# A helical minibinder against a Vibrio DUF2799 domain-containing protein

The starting design is a 64-residue minibinder that lays two helices across a largely helical face of its target, a DUF2799 domain-containing protein from Vibrio. All structures and binding effects described here are predicted by computation and have not been measured in a laboratory.

Target sequence: MKHLLLSLTFFVLAGCASQNDLPKTNDASVWETYGKDQAAQGHIELTKEQLIEQKSDINNEAVQAYHQGYMVGQNQYCSQNPSALGRSGEYYRGICDDIDPYFRKRYLDSSSDHARGM

Starting binder: DPDADAFIRFARAIIEFFQENPEAARRQAPYYERRVRREMRENPSPRFRREAAAFLLTLRLLLD

Predicted complex (target, then binder):
């Protein structure tokens, strides 16, 4: 029982830690870069509430910088060719859905072509 | 000033992208308008609010 619960907790935390290794500082430039890099990798934007949950001492400047950097990286990610993304086999998390309503369709069409063109 | 410097970099990147991609601007500008208006409600910094207002005006002019 104890080992099963530890295993489940460790598995969940390990998955989150690999994608949610948040900056430990409140330095706004560090958070801006972090947000930009997360979006450029296709990761979903964290809300202010989610940021506070993971770093309770985060200040407003860091939160604001994170969201501004994220939007820059998001623009870069969503400016790529969705067909090229689908052919690459990369998993699309949906971060362009509200920005460009055709991105997901083109991605999915090319994911089918990827499977056929192998 | 961290409150506005990050925003200014964001605004420049988006305006430059839309200037080069007018069809993308038509499709995507409503999203950025909603996002920036939401952030203006949450950030009381006068410098940020001035830069955000300028960005929103620039988007409107680009879509004309």
């Amino acid at each position: 029982m104890k080992h099963l619960l530890l295993s489940l907790t460790f598995f969940v935390l390990a998955g989150c830690a690999s994608q949610n290794d948040l900056p430990k500082t409140n330095d706004a430039s560090v958070w801006e870069t972090y947000g930009k890099d997360q979006a450029a990798q296709g990761h979903i934007e964290l809300t202010k509430e989610q940021l506070i949950e993971q770093k309770s001492d985060i200040n407003n400047e860091a939160v604001q910088a994170y969201h501004q950097g994220y939007m820059v990286g998001q623009n870069q990610y969503c400016s790529q060719n969705p067909s090229a993304l689908g052919r690459s086999g990369e998993y699309y998390r949906g971060i362009c859905d509200d920005i460009d309503p055709y991105f997901r369709k083109r991605y999915l069409d090319s994911s089918s072509d990827h499977a056929r063109g192998m | 000033d961290p409150d506005a410097d990050a925003f200014i970099r964001f605004a420049r990147a988006i305006i430059e992208f839309f200037q080069e991609n007018p069809e993308a601007a038509r499709r995507q500008a409503p999203y950025y308008e909603r996002r920036v208006r939401r952030e203006m409600r949450e950030n009381p910094s006068p410098r940020f609010r001035r830069e955000a207002a300028a960005f929103l005006l620039t988007l409107r002019l680009l879509l004309d």

The binder's first helix follows the target from Glu61 to Ser79, presenting Ala6, Phe7, Phe10, Ile14 and Phe17. Its second helix reaches target Gln68, Met71, Gln74 and the loop region around Ile99. Salt bridges join binder Arg9, Arg27 and Arg35 to target Glu32, Asp100 and Glu45, respectively.

Each mutant is compared with the parent sequence, meaning the best design so far, which is initially the starting binder.

## Where the helices meet the target

The mutant p.Ala6Gln is predicted to destabilize the complex severely. Binder Ala6, in the first helix, nestles among target Glu32, Ala65 and Gln68. Glutamine keeps only Ala65, and the neighbouring binder Phe7 loses its hold on target Gln68. New contacts from binder Tyr32 do not compensate, suggesting that a long side chain fits this space poorly.

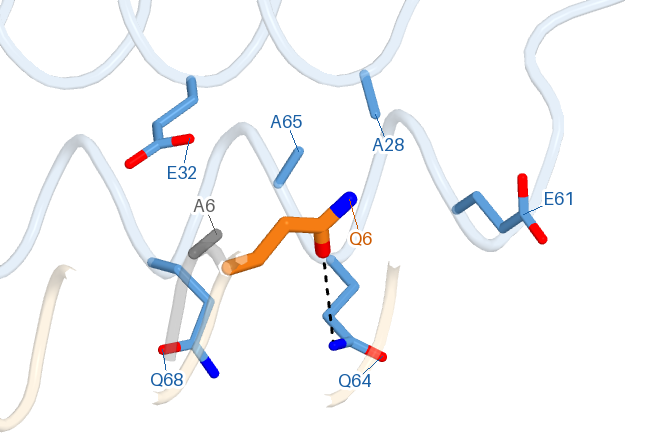
The p.Ala6Gln site, with the old side chain gray, the new one orange, and target residues including Glu32, Ala65 and Gln68 blue. The close-ups each come from a single predicted structure, whose polar contacts are dashed; only those that persist from model to model count as bonds in the text.

With p.Tyr32Val in the second helix, the design is much less likely to bind, by the model. Tyrosine only grazes target Met71, Asn75 and Ile99, whereas valine settles against Met71. The first helix gains some contacts, but binder Ala6 and Phe7 both lose target Gln68. The aromatic ring may help position the helices despite touching the target so lightly.

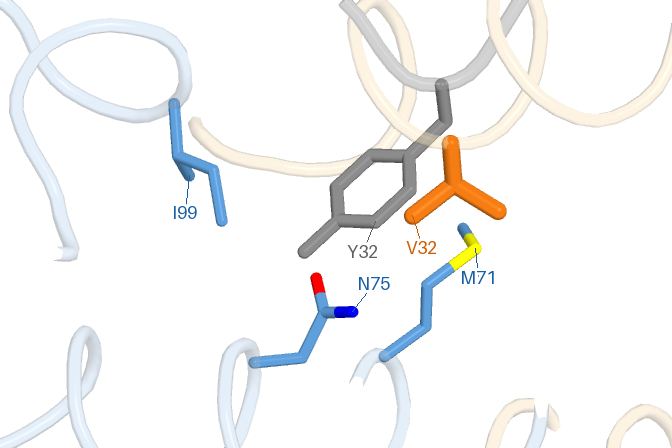
Close-up of p.Tyr32Val with target Met71, Asn75 and Ile99.

Next door, p.Tyr31Gly is predicted to cause a large loss of stability in the complex. Binder Tyr31 hydrogen-bonds to target Gln74 and rests against Asp98 and Ile99. Glycine gives up the bond and leaves only faint contact, although binder Tyr32 now meets target Ile99. Lost packing, the missing hydroxyl and glycine's poor helix propensity could all contribute.

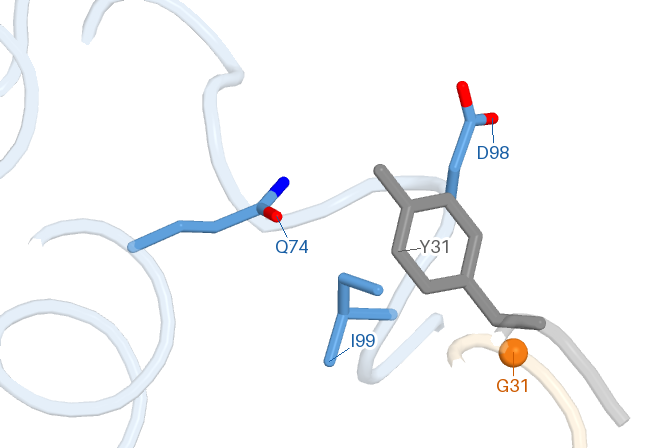
Close-up of p.Tyr31Gly with target Gln74, Asp98 and Ile99.

Farther along the second helix, p.Glu39Met makes binding less likely, by the model. The glutamate accepts a hydrogen bond from target Gln68. Methionine instead lies against target Gln68 and Met71, and this nonpolar contact is apparently a poor trade for a carboxylate paired with an amide.

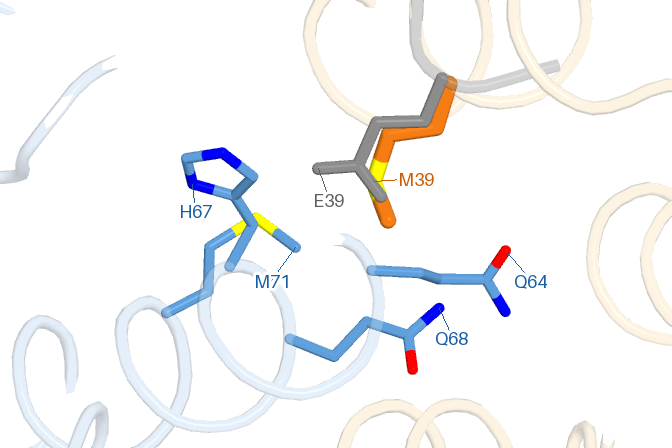
Close-up of p.Glu39Met with target Gln64, His67, Gln68 and Met71.

For p.Ile14Thr, the prediction is a strongly destabilized complex. Isoleucine in the first helix sits against target Asn75, which the smaller, more polar threonine hardly reaches. Binder Phe17 also loses target Asn75, and binder Tyr31 loses its bond to target Gln74. Isoleucine's bulk seems to support this whole end of the interface.

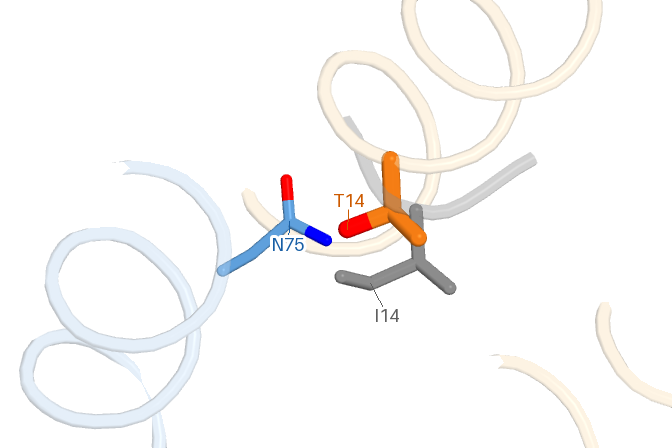
Close-up of p.Ile14Thr with target Asn75.

The mutant p.Ala6Leu is far less likely to bind, by the model. Leucine retains alanine's contacts with target Glu32 and Ala65, but Gln68 slips away from both it and binder Phe7. Since a nonpolar residue fares badly just as glutamine does, size is the more probable obstacle.

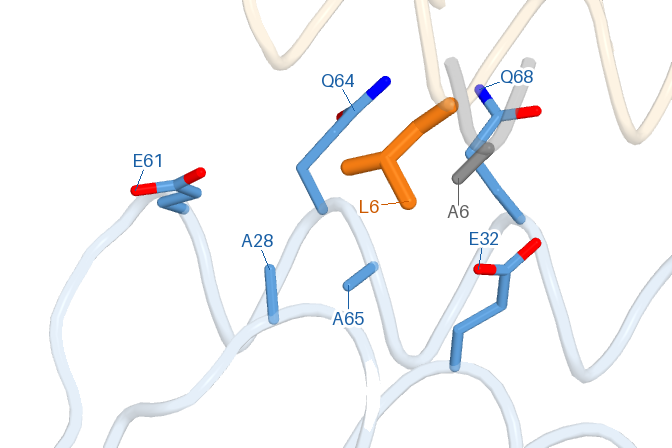
Close-up of p.Ala6Leu with target residues including Glu32, Ala65 and Gln68.

## Around target Gln64 and Gln68

The edit p.Asn43Gln leaves the predicted stability of the complex about the same, and it is not kept. Binder Asn43, in the loop after the second helix, just brushes target Gln64. The longer glutamine forms a hydrogen bond there, but an exposed bond between amides may offer little over their bonds to water.

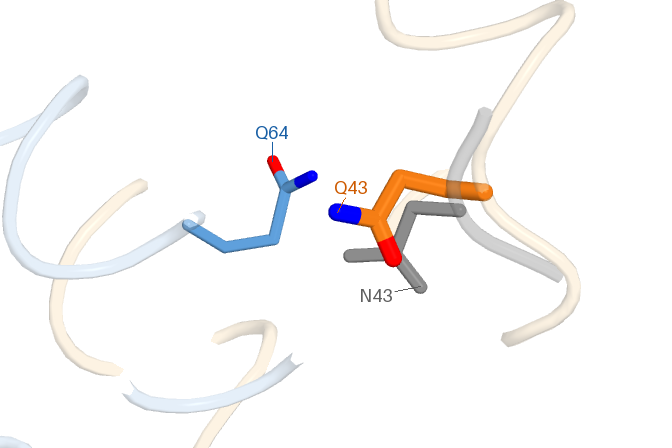
Close-up of p.Asn43Gln with target Gln64.

The model makes p.Glu39Tyr much less likely to bind. Like methionine, tyrosine replaces the hydrogen bond to target Gln68 with packing against Gln68 and Met71. Binder Ala6 also separates from target Glu32. The larger penalty may come from accommodating a rigid ring on top of losing the bond.

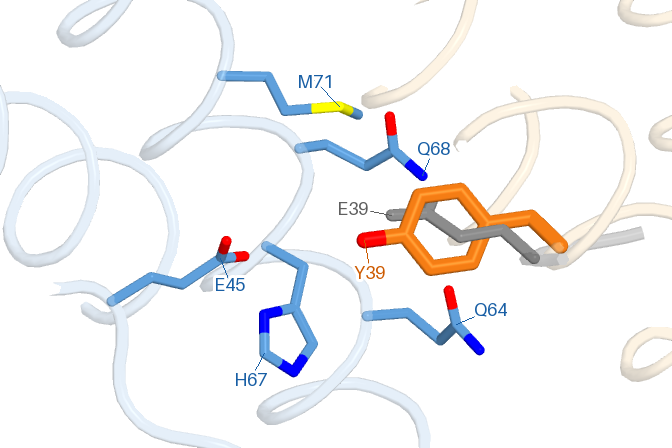
Close-up of p.Glu39Tyr with target residues including Gln68 and Met71.

The edit p.Ala6Val is predicted to destabilize the complex greatly. Valine preserves alanine's contacts with target Glu32, Ala65 and Gln68, yet binder Glu39 loses its hydrogen bond to that glutamine. Even modest extra bulk may disturb the geometry around target Gln68, and valine's branching is also less suited to a helix.

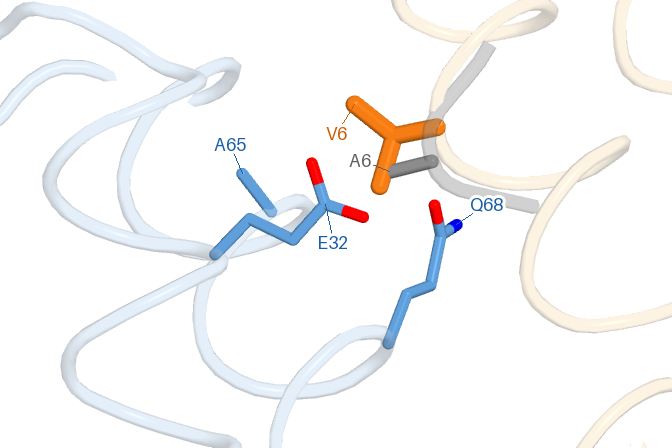
Close-up of p.Ala6Val with target Glu32, Ala65 and Gln68.

At the start of the first helix, p.Asp3Gly is predicted to stabilize the complex. Binder Asp3 holds a negative charge close to target Glu61. Glycine removes that pairing, and its backbone hydrogen-bonds to target Gln64. Relief of repulsion and room for a close backbone approach are both plausible reasons. This mutant becomes the parent sequence.

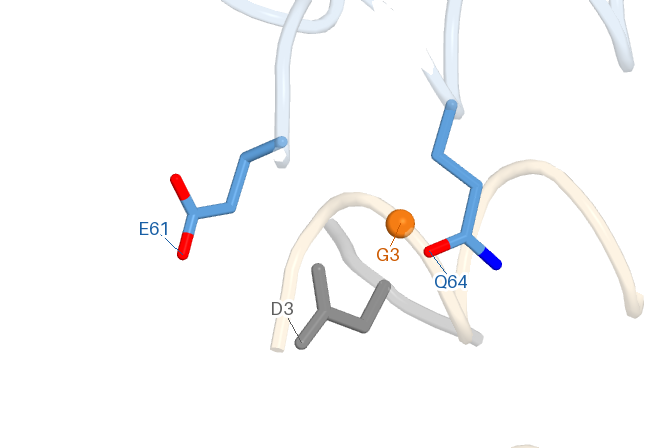
Close-up of p.Asp3Gly with target Glu61 and Gln64.

## The aromatic side chains and their surroundings

On the Gly3 background, p.Tyr32Val is far less likely to bind than the parent sequence, by the model. Tyrosine's light touches on target Met71, Asn75 and Ile99 give way to no consistent contact. Binder Gly3 loses its bond to target Gln64, and binder Arg27 comes near the similarly charged target Arg106. These distant changes again suggest that the ring helps set the binder's position.

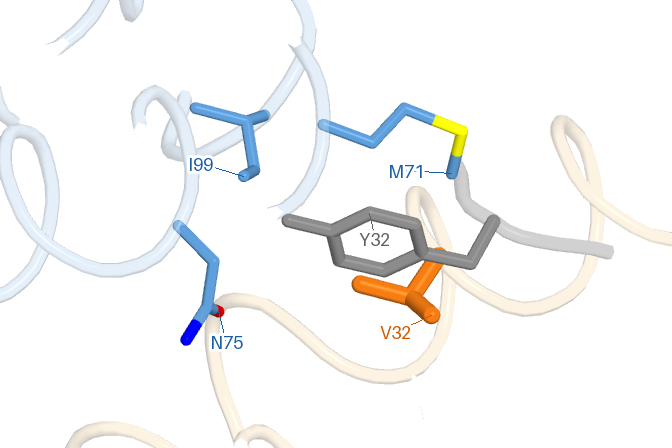
Close-up of p.Tyr32Val on the Gly3 background, with target Met71, Asn75 and Ile99.

A large predicted destabilization follows p.Ala6Asn. Of alanine's partners on the target, asparagine keeps Ala65 and loses Glu32 and Gln68. Binder Pro2 meanwhile moves from target Ala28 to Glu61, as though the extra bulk displaces the end of the helix.

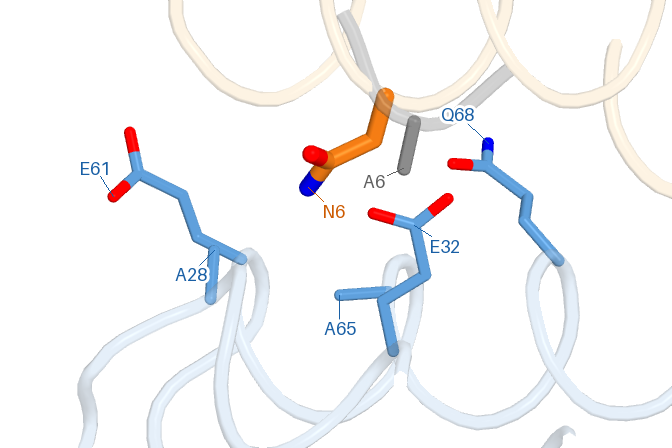
Close-up of p.Ala6Asn with target Ala28, Glu32, Glu61, Ala65 and Gln68.

With p.Phe7Asp, binding becomes far less likely, by the model. Binder Phe7 normally leans on target Gln68, but the aspartate mutant cannot be placed on the target reliably, so its contacts are unknown. Replacing a large hydrophobic ring with a small charge could disrupt the interface, the binder's own packing, or both.

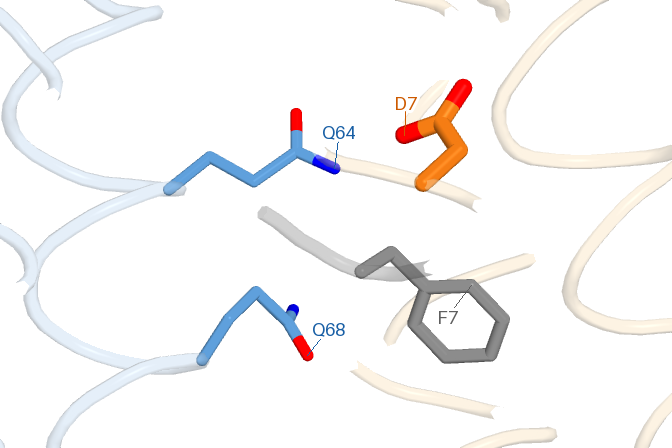
The p.Phe7Asp mutant laid onto the parent sequence's pose, with target Gln64 and Gln68.

In the middle of the first helix, p.Phe10Met makes the design more likely to bind, by the model. Phenylalanine contacts target Met71 and Val72. Methionine keeps both and adds Gln68, while binder Ala13 closes onto target Val72. A flexible hydrophobic chain probably follows this surface better than a rigid ring does. The edit is carried forward, so the parent sequence now has Gly3 and Met10.

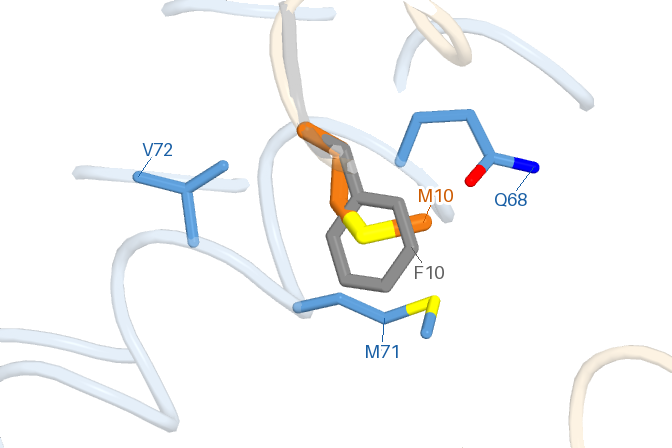
Close-up of p.Phe10Met with target Gln68, Met71 and Val72.

## Polar contacts along the edges

Applied to this parent sequence, p.Glu39Met is predicted to destabilize the complex. The hydrogen bond to target Gln68 is again exchanged for packing on Gln68 and Met71. Binder Met10 also loses target Gln68, and binder Gly3 loses its bond to target Gln64. The glutamate may therefore help hold neighbouring contacts in place.

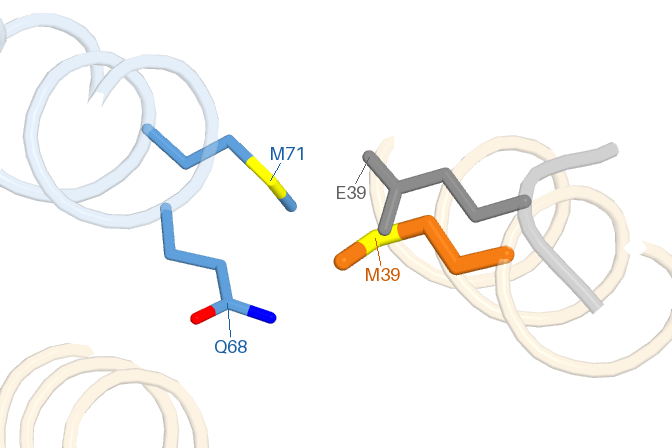
Close-up of p.Glu39Met on the Gly3 and Met10 background, with target Gln68 and Met71.

The mutant p.Gly3Asn is less likely to bind, by the model. Glycine's backbone bond to target Gln64 is replaced by a bond to the backbone of target Glu61 and packing against both residues. Binder Gln28 and Tyr32 also gain bonds to target Asn75, so the contacts alone do not explain the decline. Because neutral asparagine and charged aspartate both trail glycine, having no side chain here may matter in itself.

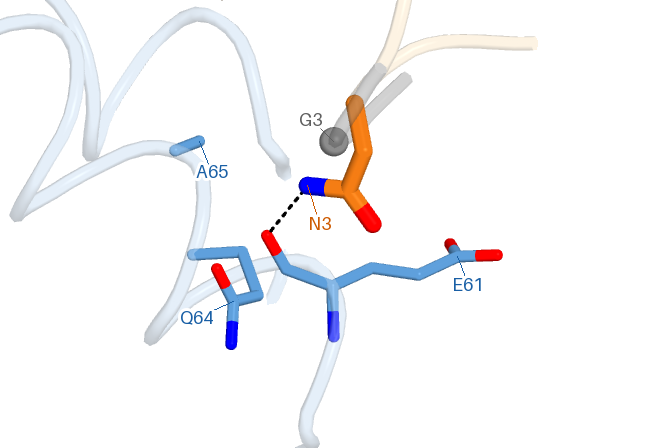
Close-up of p.Gly3Asn with target Glu61, Gln64 and Ala65.

Toward the far end of the first helix, p.Phe17Asn is about as likely to bind as the parent sequence, by the model, and is not adopted. Phenylalanine lies against target Asn75 and Ser79, while asparagine hydrogen-bonds to both. Other contacts come and go, including the loss of binder Ala6 against target Glu32. This polar patch appears to accept either ring packing or matched hydrogen bonds.

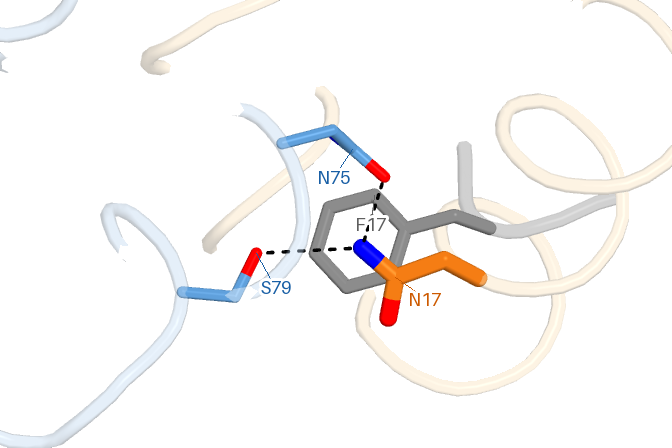
Close-up of p.Phe17Asn with target Asn75 and Ser79.

With Gly3 and Met10 in place, p.Ala6Gln is predicted to destabilize the complex heavily. This time glutamine keeps target Gln68 and loses Glu32 and Ala65, while binder Pro2 lifts off target Ala28. The arrangement differs from that of the earlier glutamine mutant, but it suggests the same shortage of room.

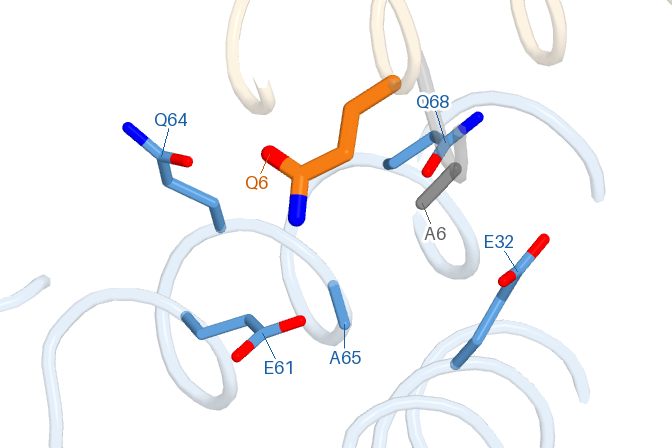
Close-up of p.Ala6Gln on the Gly3 and Met10 background, with target residues including Glu32, Ala65 and Gln68.

The edit p.Glu39Ile lowers the likelihood of binding, by the model. Isoleucine cannot make glutamate's hydrogen bond to target Gln68 and only skims Gln68 and Met71. Binder Gly3 loses its bond to target Gln64, and new bonds from binder Gln28 and Tyr32 do not offset the change. As with methionine and tyrosine, the missing bond to target Gln68 is the likely common cause.

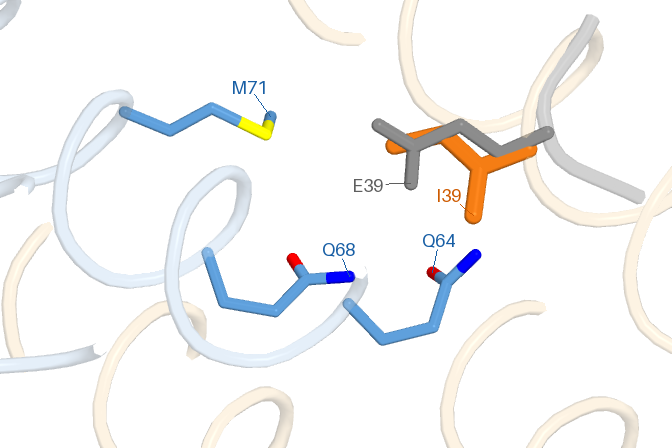
Close-up of p.Glu39Ile with target Gln64, Gln68 and Met71.

## The interface as a whole

The best design overall is p.Asp3Gly + p.Phe10Met. By the model, it is far more likely to bind than the starting design, and its interface is predicted with confidence.

Final binder: DPGADAFIRMARAIIEFFQENPEAARRQAPYYERRVRREMRENPSPRFRREAAAFLLTLRLLLD

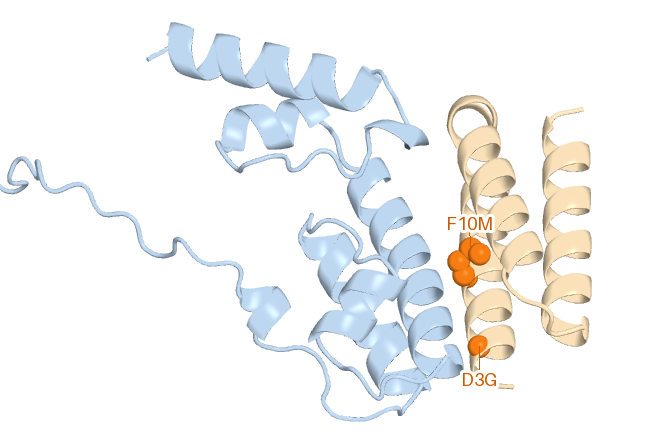
The whole final complex, with the target pale blue, the binder pale orange, and side chains that differ from the start as orange spheres.

The predictions favor a close fit along the target helix that carries Gln64, Gln68, Met71, Val72 and Asn75. On the binder's first helix, that means glycine at position 3, alanine at 6, a large hydrophobic residue such as phenylalanine at 7, flexible methionine at 10 and isoleucine's nonpolar bulk at 14. On the second helix, they favor tyrosine at 31 for target Gln74, Asp98 and Ile99, another tyrosine at 32, and glutamate at 39 to bond with target Gln68. The salt bridges from binder Arg9, Arg27 and Arg35 persist, but no mutant tests their importance.

Binder positions 17 and 43 look more forgiving, accepting asparagine and glutamine with no clear predicted gain or loss. The predictions argue against enlarging binder Ala6, placing an acid beside target Glu61, shrinking binder Phe7, Ile14, Tyr31 or Tyr32, and trading binder Glu39's hydrogen bond for hydrophobic packing.